Designing a nanobody against Cmr5

How does a binder cover a greasy patch while satisfying the charges around it? That was the problem posed by a mostly helical site on Cmr5, a CRISPR type III-B/RAMP module-associated protein from Leadbettera azotonutricia. Leucine, alanines and aromatic rings shared this surface with glutamates, arginines and glutamines, whose polar groups are costly to bury without a partner.

The target sequence was: MQTKQQKRAEFALEQIANFGTPVPSKSVSFIVSTPTMLLMNGLGQTLAFLLSRGIDGNEGKVFNIIKEWLIKEQFVPEAHNLEFLKKFNSLDQAEYLKAQHETLKLLEWLKRYARAFQAIEGKN

The starting nanobody was: QVQLVESGGGLVQAGGSLRLSCAASGFTSTDYVMGWYRQAPGKEREFVAAIYTPKGTTYYADSVKGRFTISRDNAKNTVYLQMNSLKPEDTAVYYCAVIDFGSSPSDDDVDYWGQGTQVTVSS

Predicted complex (target, then binder):
Amino acid sequence: MQTKQQKRAEFALEQIANFGTPVPSKSVSFIVSTPTMLLMNGLGQTLAFLLSRGIDGNEGKVFNIIKEWLIKEQFVPEAHNLEFLKKFNSLDQAEYLKAQHETLKLLEWLKRYARAFQAIEGKN
Amino acid sequence: QVQLVESGGGLVQAGGSLRLSCAASGFTSTDYVMGWYRQAPGKEREFVAAIYTPKGTTYYADSVKGRFTISRDNAKNTVYLQMNSLKPEDTAVYYCAVIDFGSSPSDDDVDYWGQGTQVTVSS
């Protein structure tokens, strides 16, 4: 039986492949910054920023990872991007803080995997 | 306590093949990543290949894709690295590594390291 930490680590591992295998150095740099971004701005502002940058880049990939995790953990029901944000913004304070804590733990695992699987940029 | 034992290193001609093994003991987790890093003289240690247990998802560095294959046995605690079409540039000490999903994230990227096995590819 998996613990919650093991489930979180497994989910992050599955998601790191969305950035490439190995993970491009630009993506590693962005992913490594995301726990600090969350701590400085809070989850709501972080989600809004990530989505505002479009869905195809590093920002959109991290948005989707956080969204899918919070849906899987039953903080927010299944919803498309803007509807997800609307439902997230309706969480009471206790649930908001739990979601923020869970997201921080997830991003720490994602950071760990990004560093572990980082591409070594070749010299030309 | 976890111990990782590498074997299968040695001297081989360019174009040849080697198979590395890593056996883990004292390890009780059912969810982990196990893989290989290498370090050539004067260079930083670099990622080579990894495999996730239990799903078997694999990851490879670009420099080895198509030439190296990581696999595990059904016992779940031994992984293999089949190295084909070896080049002098593959010469390095190869380290087995484990990321245990049961541990808390640490400052280190890897929870356990092996002692390493030398691979030397001559031209």
């Amino acid at each position: 039986m998996q613990t919650k930490q093991q489930k979180r680590a497994e989910f992050a591992l599955e998601q790191i492949a969305n950035f490439g295998t190995p993970v491009p150095s630009k993506s590693v740099s962005f992913i490594v910054s995301t726990p600090t971004m969350l701590l400085m701005n809070g989850l709501g502002q972080t989600l809004a920023f990530l989505l505002s940058r479009g869905i195809d880049g590093n920002e959109g990939k991290v948005f989707n990872i956080i969204k899918e995790w919070l849906i899987k953990e039953q903080f927010v029901p299944e919803a498309h991007n803007l509807e997800f944000l609307k439902k997230f913004n309706s969480l009471d304070q206790a649930e908001y803080l739990k979601a923020q804590h869970e997201t921080l733990k997830l991003l720490e695992w994602l950071k760990r995997y990004a560093r572990a699987f980082q591409a070594i940029e070749g010299k030309n | 306590q976890v111990q990782l034992v590498e074997s299968g290193g040695g001297l081989v001609q360019a174009g040849g093949s080697l198979r590395l093994s890593c056996a883990a003991s004292g390890f009780t987790s059912t969810d982990y990543v196990m893989g290989w890093y290498r370090q050539a003289p004067g260079k930083e240690r670099e990622f080579v290949a990894a495999i996730y247990t239990p799903k078997g998802t694999t990851y490879y560095a670009d420099s080895v894709k198509g030439r190296f294959t990581i696999s595990r046995d059904n016992a779940k605690n031994t992984v293999y690295l089949q190295m084909n079409s070896l080049k002098p540039e593959d010469t390095a000490v190869y380290y087995c590594a484990v990321i245990d999903f049961g541990s808390s994230p640490s400052d280190d990227d890897v929870d356990y390291w092996g002692q390493g096995t030398q691979v030397t590819v001559s031209s």

Residues were numbered sequentially along each chain, without an antibody numbering scheme. Every structure and every change in binding came from prediction, with nothing measured. In each round, a script made one edit to the current lead, the best nanobody up to that point.

Round 1. A50L, in CDR2, came out behind in the prediction. The alanine had only grazed the target's F117, and the leucine variant could not be placed reliably on the target. A larger side chain might have filled a gap, but perhaps there was too little room.

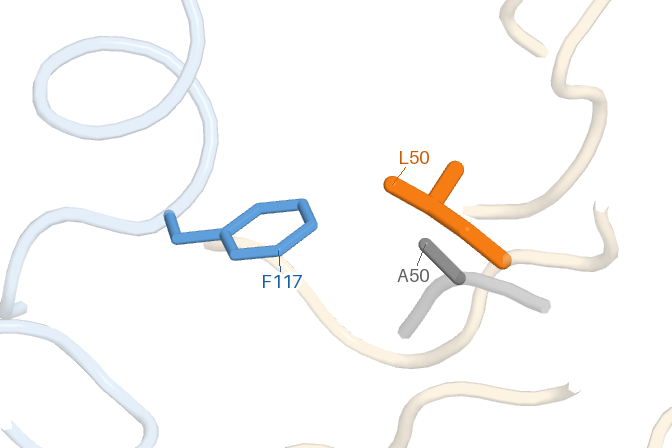
A50L beside target F117, with the old side chain in gray, the new one in orange and the target in blue. Throughout, dashed lines are the polar contacts of just the one model drawn; the text counts only contacts that most of the models share.

Round 2. I99V, in CDR3, was computed to be strongly unfavorable. Isoleucine had rested against the target's Y113, whereas valine gave no convincing complex. Valine is shorter by just one carbon, which suggested that this hydrophobic contact depended on a close fit.

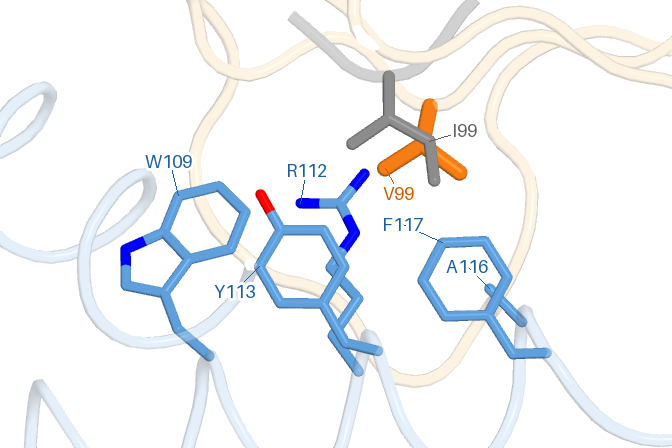
I99V with target W109, R112, Y113, A116 and F117.

Round 3. With I99F, predicted affinity was also far lower. An aromatic ring might seem a natural partner for the target's Y113, yet no dependable binding arrangement emerged. The position apparently called for isoleucine's shape as well as its hydrophobicity.

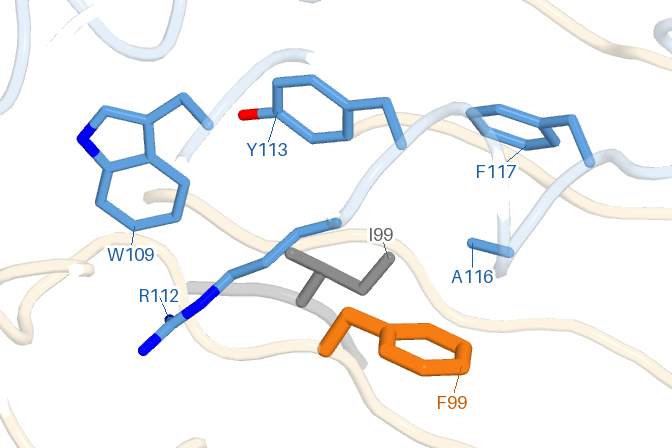
I99F among target W109, R112, Y113, A116 and F117.

Round 4. Y52K, in CDR2, was predicted to be very harmful. Tyrosine had hydrogen-bonded to the target's E10 while lying against both that glutamate and target L13. Lysine offered a complementary charge, but left the nanobody's placement uncertain, probably because charge could not replace the ring's broad surface.

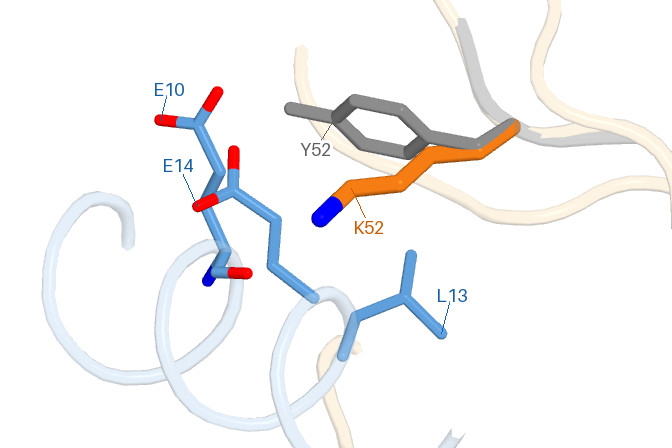
Y52K laid onto the earlier design's pose, with target E10, L13 and E14.

Round 5. V33D, in CDR1, came out far behind in the prediction. Valine had made a nonpolar contact with the target's L13, and the aspartate variant had no well-defined bound position. Stripping water from a carboxylate beside a leucine was the likely cost.

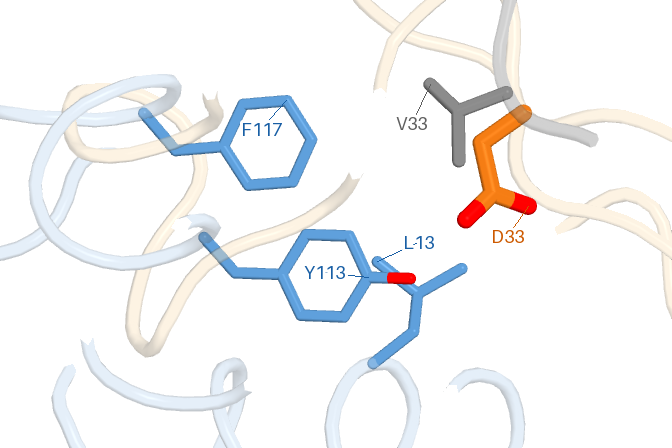
V33D overlaid on the earlier design's pose, near target L13, Y113 and F117.

Round 6. P105F, in CDR3, was computed to be highly unfavorable. Proline had leaned on the target's W109; with phenylalanine, the modelled complex was unreliable. Either the added bulk or the loss of proline's backbone restraint could have disturbed the loop. The starting nanobody remained the current lead.

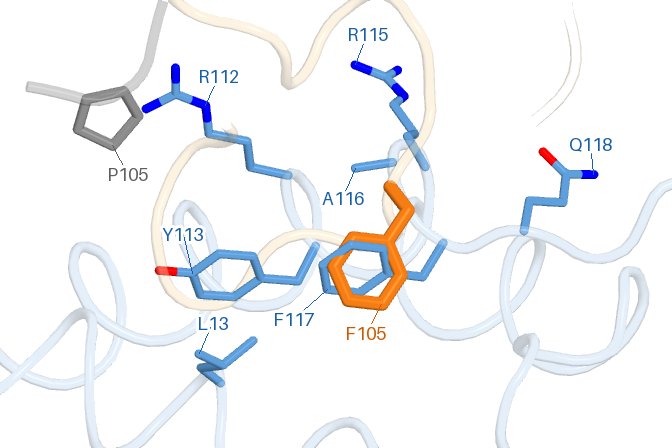
P105F laid onto the earlier design's pose, with target residues including R112, Y113, R115 and F117.

Round 7. With P54R, in CDR2, predicted affinity was much higher, and this variant became the current lead. Proline had made no consistent contact, whereas arginine reached the target's Q2. Elsewhere, the backbone of binder G102 gained a hydrogen bond to target Q5, while binder Y59 lost its bond to the backbone of target L13. A long, positive side chain plausibly suited this polar area near the target's glutamates, though removing proline may also have let the loop adjust.

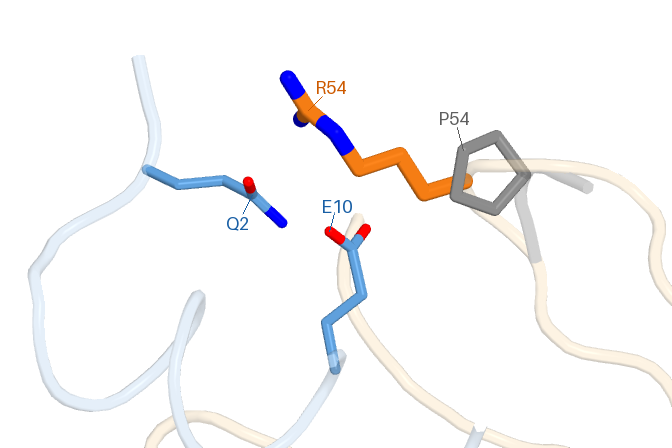
P54R with target Q2 and E10.

Round 8. S104H, in CDR3, left predicted affinity about level and was not kept. Serine had brushed the target's Q5 and R112, while histidine found no lasting partner. Binder G102 lost its backbone bond to target Q5, and binder P105 lost contact with target E108 and W109. The contacts did not explain why those losses cost so little.

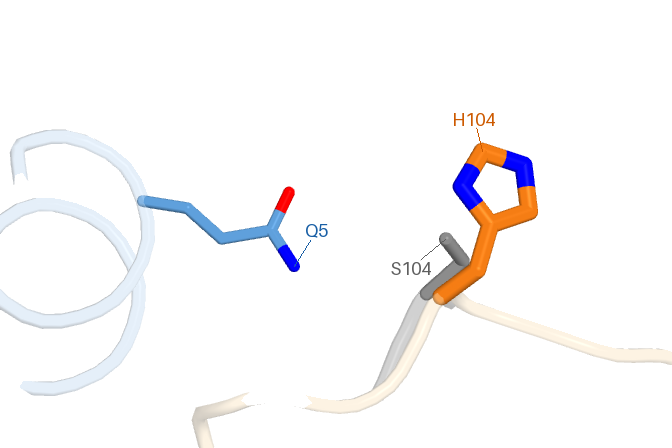
S104H beside target Q5.

Round 9. I99E was predicted to be severely harmful. In the current lead, isoleucine lay against the target's W109 and Y113, and glutamate yielded no trustworthy complex. Together with the valine and phenylalanine results, this pointed to a snug, nonpolar space between binder and target.

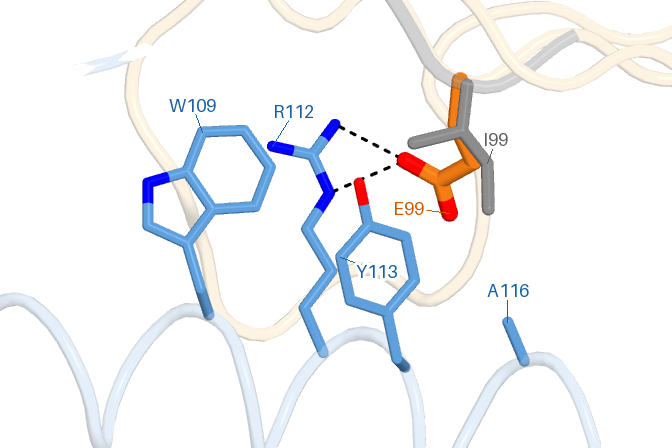
I99E with target W109, R112, Y113 and A116.

Round 10. Y59V, in CDR2, was predicted to be harmless but brought no clear gain, so the current lead stood. Tyrosine had touched the target's L13, and valine met target T21 instead. One modest contact may simply have made up for the other.

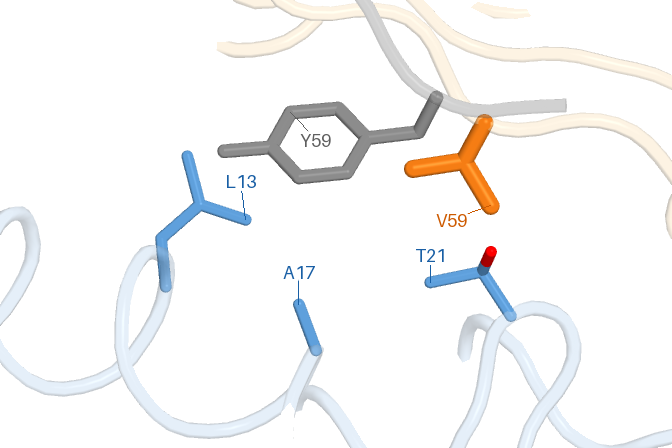
Y59V with target L13, A17 and T21.

Round 11. S103V, in CDR3, came out ahead in the prediction and joined P54R in the current lead. Serine had hydrogen-bonded to target R112 and, through its backbone, to target Q5. Valine only skimmed those residues and target W109, but binder S104 gained a hydrogen bond to target Q5. The contacts alone did not account for the gain; perhaps the branched side chain favored a useful loop shape.

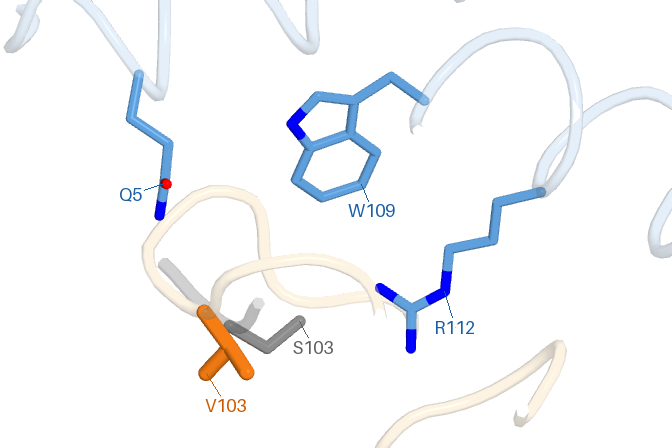
S103V with target Q5, W109 and R112.

Round 12. For Y52E, predicted affinity was far lower. The tyrosine had still bonded to target E10 and covered target L13, and its replacement left no credible bound arrangement. Repulsion between glutamates may have contributed, but since lysine had also fared badly, losing the ring and its hydroxyl was the likelier common cause.

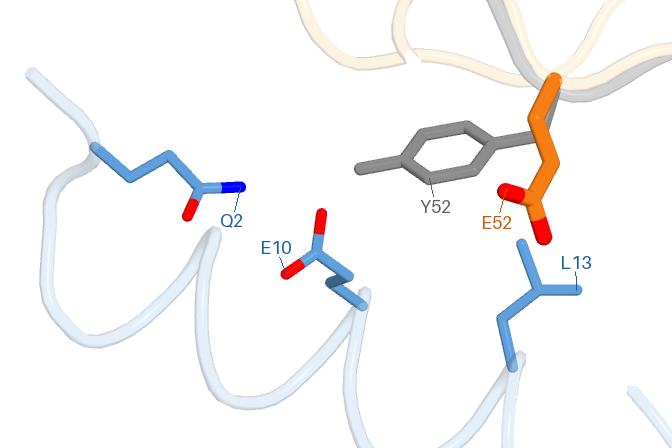
Y52E overlaid on the earlier design's pose, with target Q2, E10 and L13.

Round 13. D31I, in CDR1, was computed to be very unfavorable. Aspartate had hydrogen-bonded to target Q2 and nestled against both it and target Q6, while isoleucine kept only the packing with Q2. Farther away, binder A50 and I99 lost contact with target F117 and W109, respectively, and binder F101 lost its backbone bond to target Q5. The small polar anchor seemed to help seat the wider interface.

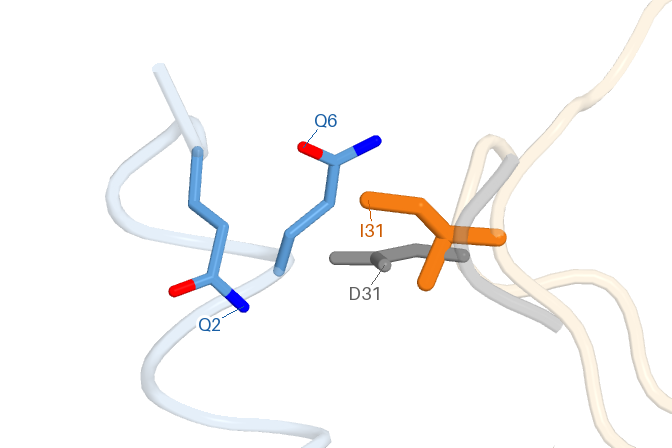
D31I beside target Q2 and Q6.

Round 14. F101L, in CDR3, was predicted to be helpful and was carried into the current lead. Phenylalanine had contacted the target's Q6, A9, E10 and Y113, of which leucine retained A9 and E10. The backbone hydrogen bond to target Q5 passed from this position to binder V103. Binder A50 and I99 lost contact with target F117 and R112, respectively, and binder D31 came near the like charge of target E10. These changes did not obviously explain the gain, although leucine may have fitted against the helix with less strain.

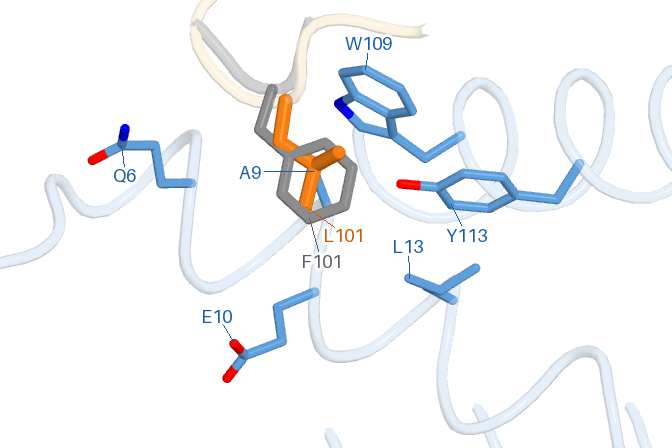
F101L with target Q6, A9, E10, L13, W109 and Y113.

Round 15. L101G came out far behind in the prediction, so leucine stayed. It had covered the target's A9 and E10, and without a side chain here the nanobody could not be positioned with confidence. Since phenylalanine and leucine had both been accommodated, glycine probably left a cavity or made the loop too flexible.

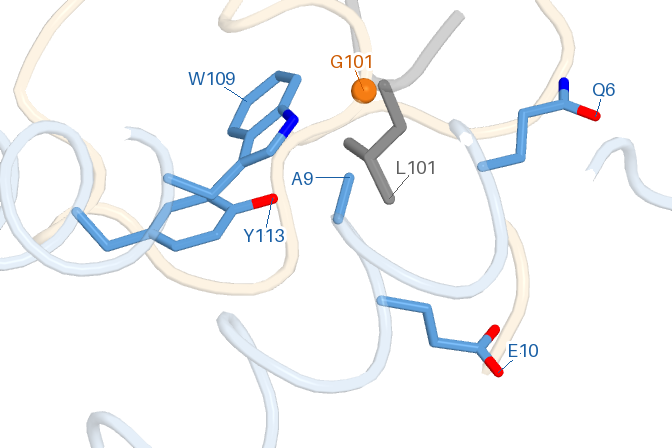
L101G laid onto the earlier design's pose, with target Q6, A9, E10, W109 and Y113.

The best design overall was P54R/F101L/S103V, with a confidently modelled interface and a predicted affinity much higher than that of the starting nanobody.

Its sequence was: QVQLVESGGGLVQAGGSLRLSCAASGFTSTDYVMGWYRQAPGKEREFVAAIYTRKGTTYYADSVKGRFTISRDNAKNTVYLQMNSLKPEDTAVYYCAVIDLGVSPSDDDVDYWGQGTQVTVSS

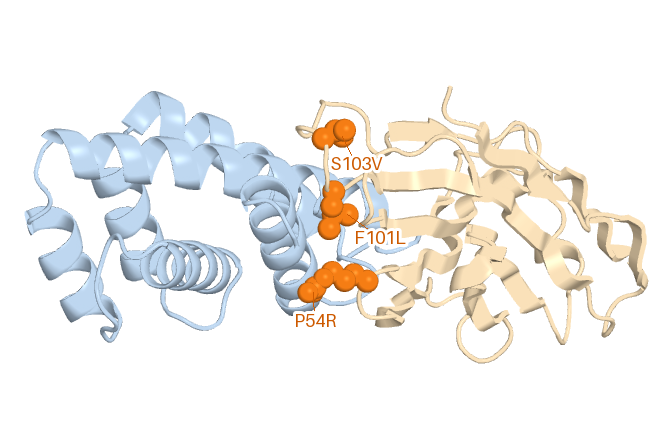
The whole final complex, with the target in pale blue, the binder in pale orange and the P54R/F101L/S103V side chains as orange spheres.

So what did this target want from a binder? The predictions favored a closely fitted hydrophobic center: binder V33 against target L13 and F117, binder I99 against target W109 and Y113, and binder L101 against target A9 and E10. Binder P105 also rested on target W109, and valine was preferred to serine at binder position 103. From the framework, F47 met target F117 and Y37 bonded to the backbone of target A116, though neither was varied.

Around that center, the predictions favored matched polar groups. Binder D31 hydrogen-bonded to target Q2, and binder Y52 combined ring packing with a bond to target E10. In the final model, binder R54 and K55 formed salt bridges with target E10, the lysine also reaching target E14, while binder D109 and D111 paired with target R115 and R112, respectively. Of these salt-bridging positions, only 54 was tested.

Binder positions 59 and 104 each tolerated the one substitution tried. Elsewhere on the binder, the predictions argued against a negative charge at 33 or 99, resizing I99, trading Y52 for either charge, adding bulk at 50 or 105, making 31 hydrophobic, and leaving 101 without a side chain.